# Fitting an antibody to a bacterial aldo/keto reductase

The antibody Fv studied here covers a mostly helical surface of a bacterial aldo/keto reductase, where small hydrophobic patches lie among charged and polar side chains beside a proline-containing loop. All structures and binding effects described are computed predictions, not experimental measurements.

Target sequence: MRSYFIPIFGYLIARRIDSLQPPYSLFWRQVEQDAMPFCVEQNISIIAYSSLAQGLLTGKFGPEHKFQEGDHRSKNKLFNGDNYQRAQQALAQLRPIADRHQCTLAQLSLAWLMSQPQTNAIAGFRNSAQAIDNAQAVEVKLSADELQDIDQIGRLVTDHLDDNPVMWDL

Starting antibody: VH: EVQLQQSGTVLARPGASVKMSCKASGYPFAVYDMHWVKQRPGQGLEWIGTIHPYNGLASYNQKFKGKAKLTAVTSASTAYMEVSSLTNEDSAVYYCTRQDRFGRPYLGYWGQGTSVTVSS VL: DVLMTQTPLSLPVSLGDQASISCRSSQSLLLLDGSLFLEWYLQKPGQSPKLLIYKVSNRFSGVPDRFSGSGSGTDFTLKISRVEAEDLGVYYCFQSFRRATFGGGTKLEIK

Structure prediction before any mutation:
């Protein structure tokens, strides 16, 4: 059994552990450009981190929400300026779909994410609350039309992001 | 390089079904949605539907629901379309085309087309 | 569903002329910036369609700068500043925002 790191598409991959752990969510999709095609070809799992965009995809932050001084989200590209406003507009368009399924925005977003190639959000690494949300999201059954609608709503945000796979301004 | 190779010309009788193929190469097939487009002789392009190969889900132009069936076999890197209950109105060239790059959903790669002729 | 209406249906020109093709959608393609999903394709005789313009105004790689796209909301235009023989064919606008739709086509032909 061999282990080594290889740098690919701005990520490090350990050859022995068959997975990549990029930031990946409905609002952050740069992994899809180069890394995801590679992972599919090599049968490498994508284990999404920041799968709820640091809480943004839960809908708990409103358009006028002010983050406390020192909050790490102030350095996250999604929480600043026009990106944040686009995210709020996208969330408003997602809510009717979530309501139809009687699920939360978080569960809807995770269900969409888990429908993506090689992507596993249930193996989340950060806490037990996220693991419980991931497990409940498996029960949300989205139609092809709903997946397309959710995808296009997410693009209201992602089409305005840069191509840099780093989601932080550090 | 990305290539989409479609199955050959079909001559069919009214009422029959035809199943045509689109074999993809040069990219990881499951990652990209495949669209199907109809063009009758001397007429414009008409979108039929889209299949997402990874999960096998398809969405359709309402006009083609029940008429066209989209499937994909990921292990063979091949998308299929079956057109049923053929009439003269189904005589057309049928294209497969790959939706390119997430975030920029444009149809950058096209197959050569499959010609279907339905004769009485 | 979004309907895409192109005018004119046929556009006869002389080589070197400017050509202008209009595309109108039945509903706004602008949710936040609705032009994200409006494209133009050219189909030359006997060939598969080829992408010219995406996101309203961006030329695809290898497309000459005599092609330009513009518009917003429901009204979009493709312009060819100086028509050349290789530009002949049928031009289609395309939206993929909701349940993808082609326009009816505009045939560019030499008079």
């Amino acid at each position: 059994m061999r282990s080594y790191f290889i740098p690919i598409f701005g990520y490090l991959i350990a050859r022995r552990i068959d997975s990549l752990q990029p930031p990946y969510s409905l609002f952050w999709r740069q992994v899809e450009q180069d890394a995801m095609p590679f992972c599919v070809e090599q049968n490498i799992s994508i284990i999404a981190y920041s799968s709820l965009a640091q809480g943004l995809l839960t809908g708990k932050f409103g358009p006028e929400h002010k983050f406390q001084e020192g909050d790490h989200r102030s350095k996250n590209k999604l929480f600043n300026g026009d990106n944040y406003q686009r995210a709020q507009q996208a969330l408003a368009q997602l809510r009717p779909i979530a309501d139809r399924h009687q699920c939360t925005l978080a569960q809807l977003s995770l269900a969409w994410l888990m429908s993506q190639p090689q992507t596993n959000a249930i193996a989340g690494f950060r806490n037990s609350a996220q693991a419980i949300d991931n497990a409940q999201a498996v029960e949300v059954k989205l139609s092809a039309d709903e997946l397309q609608d959710i995808d296009q709503i997410g693009r209201l945000v992602t089409d305005h992001l840069d191509d840099n796979p780093v989601m932080w301004d550090l | 390089e990305v290539q989409l190779q479609q199955s050959g010309t079909v001559l069919a009788r009214p009422g029959a079904s035809v199943k045509m193929s689109c074999k993809a190469s040069g990219y990881p097939f499951a990652v990209y949605d495949m669209h199907w487009v109809k063009q009758r002789p001397g007429q414009g392009l008409e979108w039929i539907g889209t299949i997402h190969p990874y999960n096998g889900l398809a969405s359709y132009n309402q006009k083609f629901k029940g008429k066209a069936k989209l499937t994909a076999v990921t292990s063979a890197s091949t998308a299929y379309m079956e057109v049923s209950s053929l009439t003269n109105e189904d005589s057309a060239v049928y294209y497969c085309t790959r939706q390119d790059r997430f975030g920029r959903p444009y149809l950058g790669y096209w197959g050569q087309g499959t010609s279907v002729t339905v004769s009485s | 569903d979004v309907l895409m209406t192109q005018t004119p249906l046929s556009l006869p020109v002389s080589l070197g002329d400017q050509a202008s093709i209009s595309c109108r959608s039945s509903q706004s393609l602008l949710l936040l910036d609705g032009s994200l999903f409006l494209e133009w394709y050219l189909q030359k005789p006997g060939q598969s369609p080829k992408l010219l313009i995406y996101k309203v105004s961006n030329r695809f790689s290898g497309v000459p700068d005599r092609f330009s796209g513009s518009g917003s909301g429901t009204d979009f235009t493709l312009k060819i500043s100086r028509v050349e023989a290789e530009d002949l064919g049928v031009y289609y606008c395309f939206q993929s925002f909701r349940r993808a739709t082609f326009g009816g086509g505009t045939k560019l032909e030499i008079k």

Numbering runs sequentially along each chain and follows no antibody scheme. Antibody residues are labelled heavy or light, and unlabelled residues belong to the target.

The heavy chain initially covers the helical stretch from R29 to E41, the loop around P117, and A144. The light chain meets Q89 and the stretch from D145 to H160. Each mutant is compared with the parent, meaning the best design so far.

## Mutant 1

Heavy Y54→H and heavy S59→Y both alter CDR-H2. The original tyrosine rests against Q116 and P117 and hydrogen-bonds to the Q118 backbone, while the serine only grazes A144, D145 and Q148.

Predicted binding is much weaker, and no reliable pose emerges. Histidine may cover too little of the loop, or the new tyrosine may crowd its neighbours.

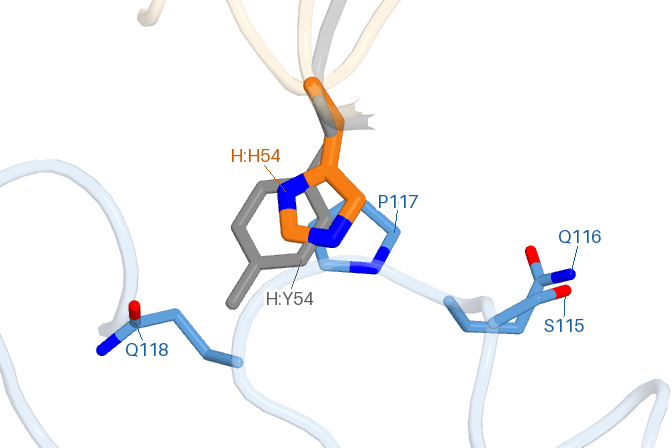
Heavy Y54→H, with the old side chain gray, the new one orange and target residues S115 to Q118 blue. These views use one predicted model apiece and draw its polar contacts as dashes; the discussion ignores those that don't recur across predictions.

## Mutant 2

Heavy Y54→M replaces the same loop-facing tyrosine. It comes with heavy G103→D in CDR-H3, where glycine lightly brushes R155 and D159.

Computed binding goes down sharply, leaving the pose uncertain. Losing the flat ring could be responsible, as could placing a carboxylate near D159.

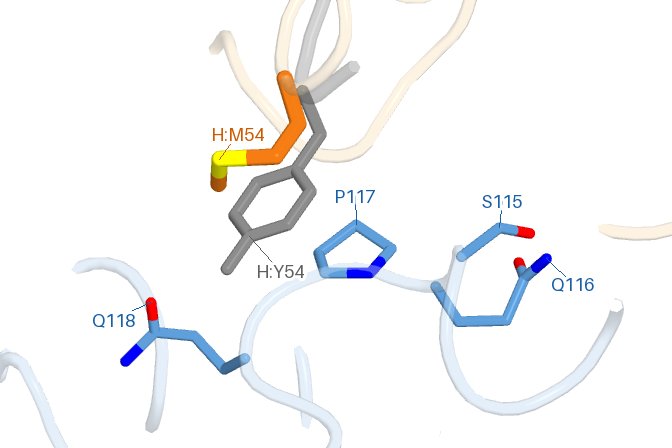
Heavy Y54→M, laid onto the parent's pose beside Q116, P117 and Q118.

## Mutant 3

Heavy Y54→W alone exchanges the tyrosine on Q116, P117 and Q118 for a larger aromatic residue.

The substitution is predicted to strengthen binding, and this mutant becomes the parent. Tryptophan lies against P117 and Q118 without the old hydrogen bond. Heavy R101 gains packing with P117, and heavy S59 with A144 and D145. Aromatic faces pair well with proline rings, so the broad indole probably covers this loop better.

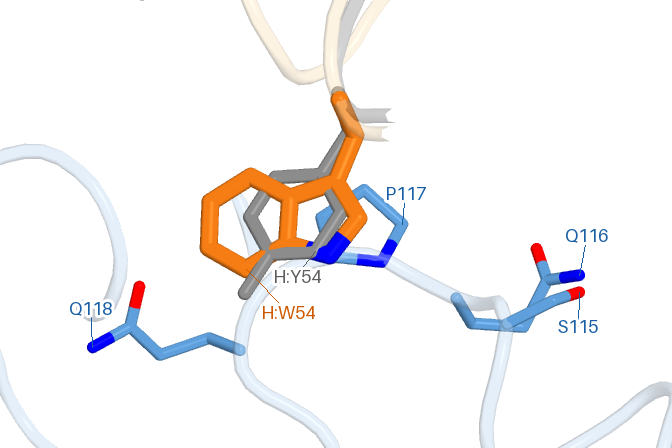
Heavy Y54→W beside Q116, P117 and Q118.

## Mutant 4

Heavy R101→G accompanies light S96→Y. The CDR-H3 arginine contacts E32, M36 and P117, hydrogen-bonds to Q116, and bonds through its backbone to R155. The CDR-L3 serine's backbone hydrogen-bonds to Q152.

This is a far poorer predicted binder, with no dependable pose. Removing such a well-connected arginine is a plausible cause, although the tyrosine may contribute.

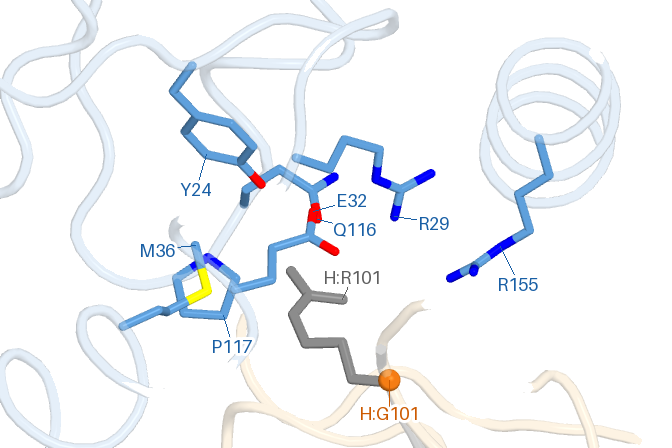
Heavy R101→G among R29, E32, M36, Q116, P117 and R155.

## Mutant 5

Heavy L57→F and light L32→H replace two leucines, which touch A144 from CDR-H2 and Q89 from CDR-L1, respectively.

Predicted affinity decreases greatly, and the antibody cannot be placed with confidence. Either site may have trouble fitting a rigid ring in place of leucine.

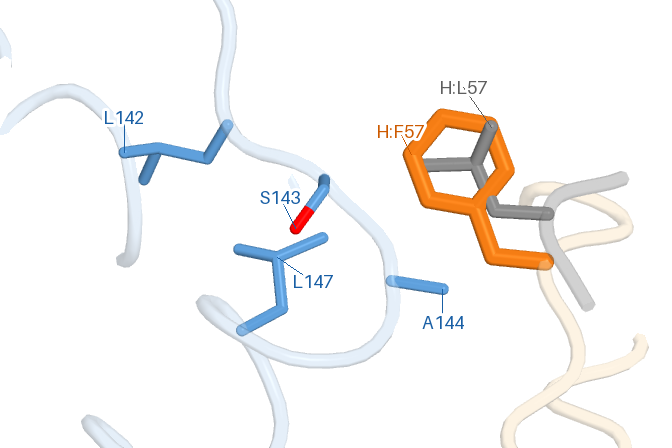
Heavy L57→F near L142, S143, A144 and L147.

## Mutant 6

Heavy R101→Q changes only the arginine that reaches E32, M36, Q116 and P117, and that sits near the similarly charged R29.

Computed binding drops steeply, and the pose is unresolved. Glutamine can still form hydrogen bonds, so arginine's length, or its charge near E32, probably outweighs any repulsion from R29.

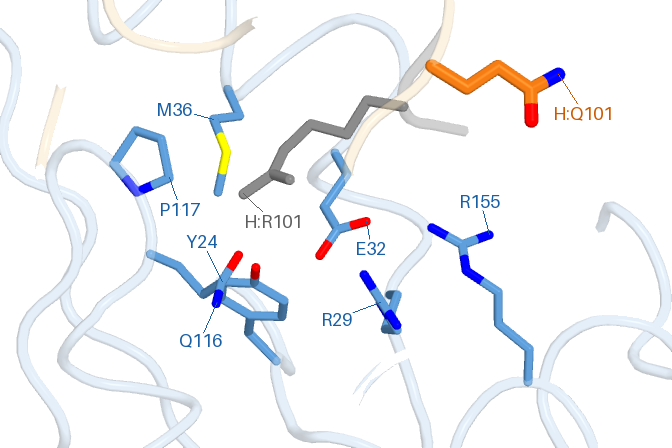
Heavy R101→Q among R29, E32, M36, Q116, P117 and R155.

## Mutant 7

Heavy L57→V shortens the hydrophobic side chain lying on A144.

The substitution is predicted to weaken binding greatly. Yet valine still meets A144 and adds L147, while heavy S59 loses its packing against D145. These modest shifts do not explain so large a loss.

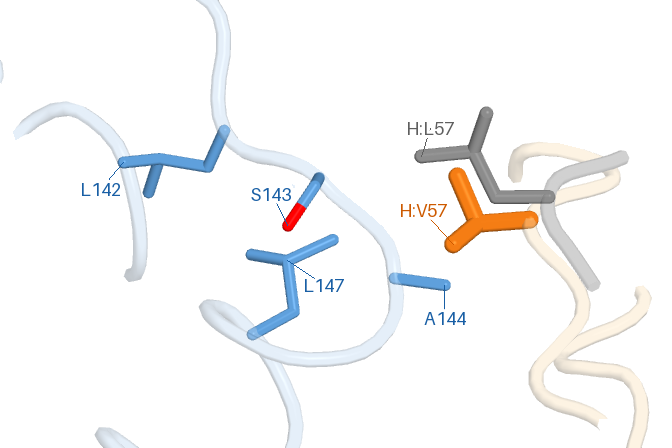
Heavy L57→V near A144 and L147.

## Mutant 8

Heavy W54→F shrinks the ring on P117 and Q118. Alongside it, heavy G103→E replaces a glycine whose backbone hydrogen-bonds to R155 in this parent.

Predicted binding is far weaker, with no trustworthy pose to inspect. As in mutant 2, reduced loop coverage and an added acidic side chain are both suspects, and their effects cannot be separated.

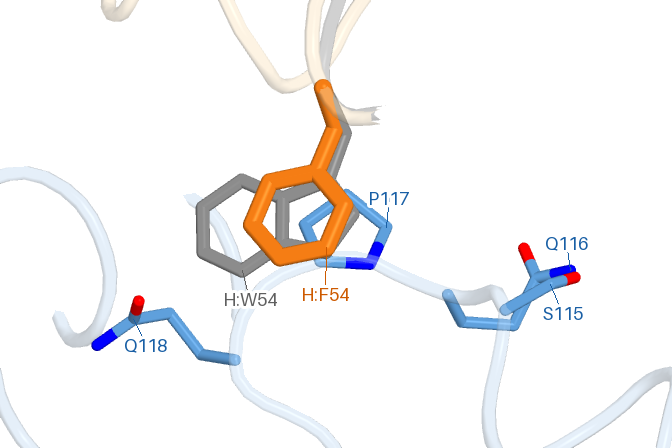
Heavy W54→F beside Q116, P117 and Q118.

## Mutant 9

Light L31→F is paired with light S96→N. The CDR-L1 leucine has no persistent target contact, and the serine's backbone hydrogen-bonds to Q152.

Predicted affinity increases, and both substitutions pass into the parent. Phenylalanine settles against Q152 and L156, whereas asparagine only skims Q148 and Q152. Heavy W54 gains a hydrogen bond to the Q116 backbone and light L32 reaches Q93, though heavy S59 and heavy R101 lose some packing. Covering hydrophobic L156 is the likeliest benefit, but neither substitution is tested alone.

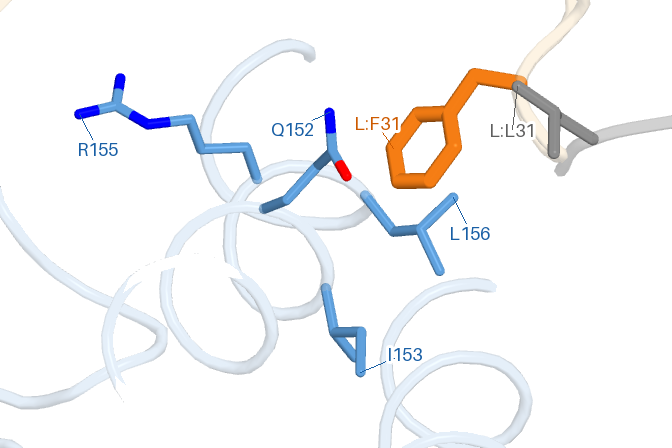
Light L31→F beside Q152, I153, R155 and L156.

## Mutant 10

Heavy P28→T and heavy F102→Y each introduce a hydroxyl. The CDR-H1 proline sits on P37, V40 and E41, and the CDR-H3 phenylalanine on E32 and Q33.

The mutant is a better predicted binder and becomes the parent. Threonine keeps proline's contacts and adds a hydrogen bond to E41, while tyrosine extends to Q30. Heavy R101 regains packing with E32, but hydrogen bonds from heavy W54 to Q116 and light F97 to Q152 disappear. Hydroxyls plausibly suit this polar stretch, though either substitution could account for the gain.

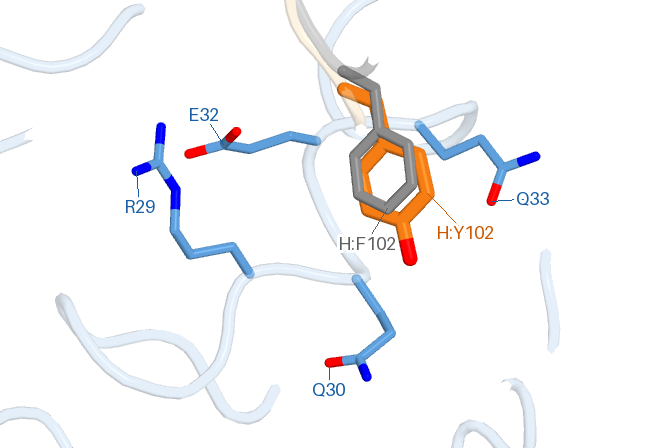
Heavy F102→Y beside R29, Q30, E32 and Q33.

## Mutant 11

Heavy H52→I replaces a CDR-H2 histidine touching P117, and light F31→W enlarges the ring on Q152 and L156.

Computed binding goes up, so both are carried forward. Isoleucine contacts A144, while tryptophan adds I153 and a hydrogen bond to the Q152 backbone. Heavy R101 gains packing with P117 but loses a salt bridge to E32. The heavy Y102 backbone bonds to R155, and light L32 meets Q89. Better hydrophobic packing at either substituted site may explain the result.

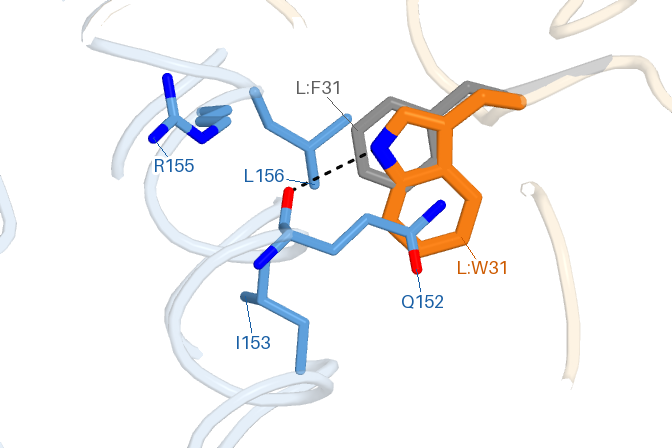
Light F31→W beside Q152, I153, R155 and L156.

## Mutant 12

Heavy W54→L puts an aliphatic side chain where the indole covers P117 and Q118.

Predicted affinity decreases sharply. Leucine reaches only P117, and the links from heavy Y102 to R155 and light L32 to Q89 vanish, although heavy R101 recovers its salt bridge. This single substitution supports the idea that the loop favors a broad aromatic face.

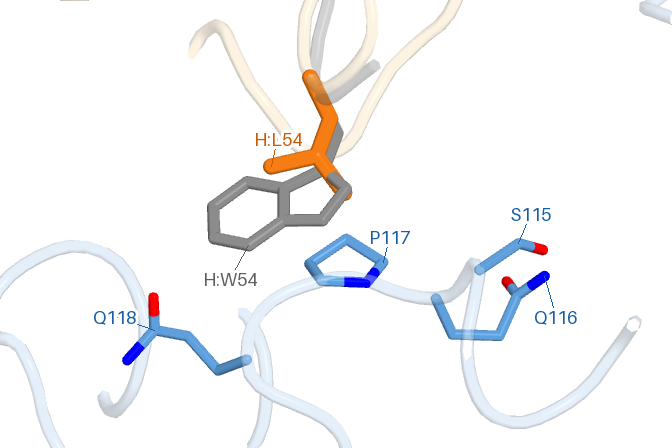
Heavy W54→L beside Q116, P117 and Q118.

## Mutant 13

Heavy I52→R brings a charge to the position touching A144. Heavy Y102→G removes the ring spread across R29, Q30, E32 and Q33.

Together they are predicted to weaken binding. Arginine lies against L147, and glycine keeps only the backbone bond to R155. Heavy V31, heavy W54 and heavy L57 all lose some packing. That loss and the missing ring probably outweigh new polar contacts with S115 and E32.

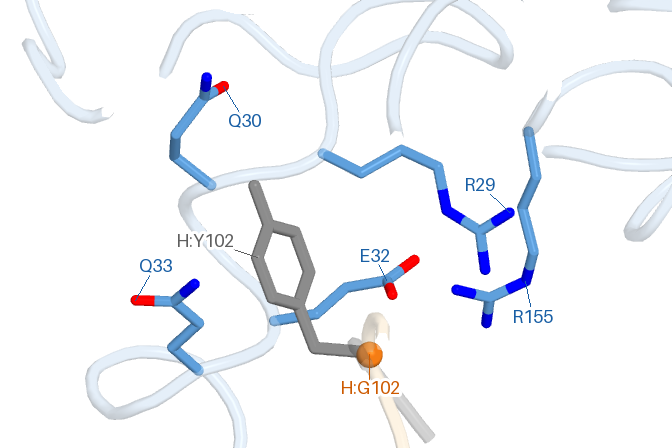
Heavy Y102→G among R29, Q30, E32, Q33 and R155.

## Mutant 14

Light W31→Y replaces the indole that covers Q152, I153 and L156 and hydrogen-bonds to the Q152 backbone.

Predicted binding is essentially unchanged, and the parent stays. Tyrosine covers less surface but preserves the hydrogen bond and the L156 contact, suggesting that a smaller aromatic residue suffices here.

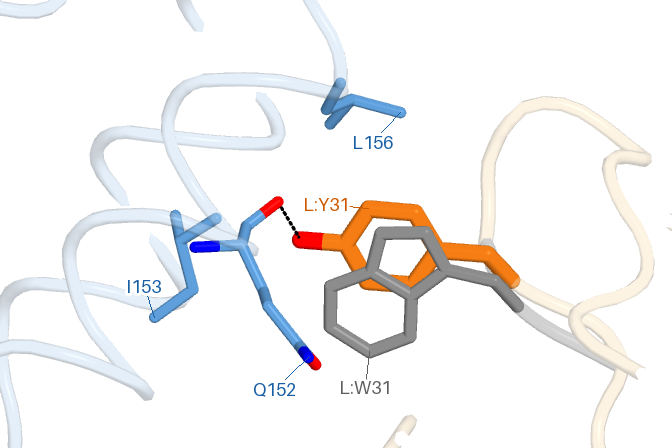
Light W31→Y beside Q152, I153 and L156.

## Mutant 15

Light D33→G and light F37→W both alter CDR-L1. The aspartate touches L156 and hydrogen-bonds to H160, close to the negatively charged D159. The phenylalanine scarcely reaches Q152.

Computed binding holds about level, and neither is kept. Glycine makes little contact, while tryptophan leans on Q152 and R155. Light N96 gains a hydrogen bond with Q152 as light W31 loses one. New packing and reduced repulsion may offset the lost H160 contact.

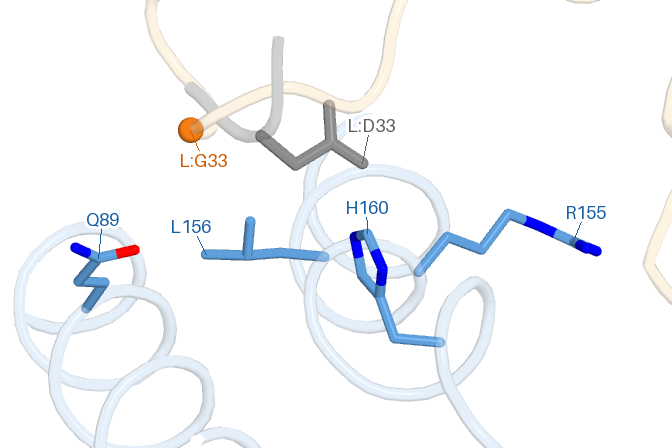
Light D33→G near Q89, R155, L156 and H160.

## Mutant 16

Light W31→Y again replaces the indole on Q152, I153 and L156. This time it accompanies light R99→H in CDR-L3, where arginine forms a salt bridge with D145.

Predicted affinity is about the same, so the parent is retained. Tyrosine keeps only L156, histidine hydrogen-bonds to D145, and the light N96 backbone bonds to Q152. A hydrogen-bonding partner may therefore be enough for D145.

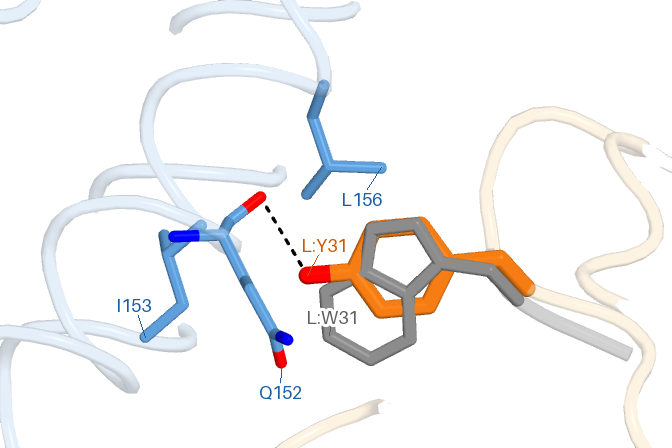
Light W31→Y with Q152, I153 and L156.

## What this target wants from a binder

The best design is mutant 11, whose predicted binding is much stronger than the starting antibody's. It carries heavy P28→T, heavy H52→I, heavy Y54→W, heavy F102→Y, light L31→W and light S96→N.

Final antibody: VH: EVQLQQSGTVLARPGASVKMSCKASGYTFAVYDMHWVKQRPGQGLEWIGTIIPWNGLASYNQKFKGKAKLTAVTSASTAYMEVSSLTNEDSAVYYCTRQDRYGRPYLGYWGQGTSVTVSS VL: DVLMTQTPLSLPVSLGDQASISCRSSQSLLWLDGSLFLEWYLQKPGQSPKLLIYKVSNRFSGVPDRFSGSGSGTDFTLKISRVEAEDLGVYYCFQNFRRATFGGGTKLEIK

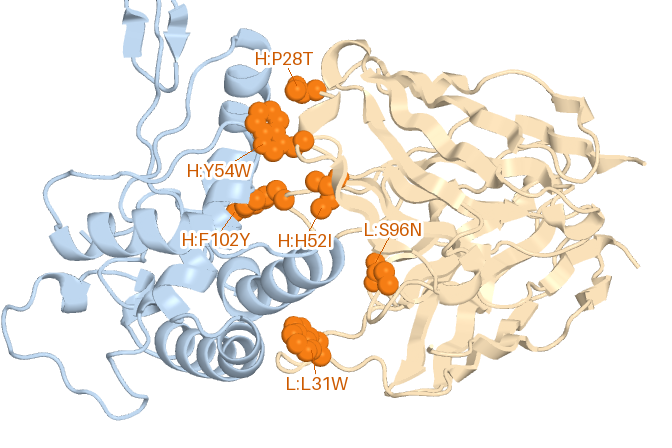
The final complex, with the target pale blue, the antibody pale orange and side chains that differ from the start as orange spheres.

The predictions most clearly favor a broad aromatic face at heavy 54 over P117 and Q118, arginine at heavy 101 reaching E32 and Q116, and leucine at heavy 57 against A144. Single substitutions support each choice.

Paired substitutions suggest, less firmly, threonine at heavy 28 beside E41, tyrosine at heavy 102 along R29 to Q33, isoleucine at heavy 52, and an aromatic residue at light 31 over L156. Tryptophan and tyrosine serve about equally at that last position, and light 99 appears to accept either arginine or histidine opposite D145.

The predictions argue against shrinking heavy 54, heavy 57 or heavy 101. Acidic replacements for heavy G103 and removal of the heavy 102 ring also look risky, although they occur only alongside other substitutions.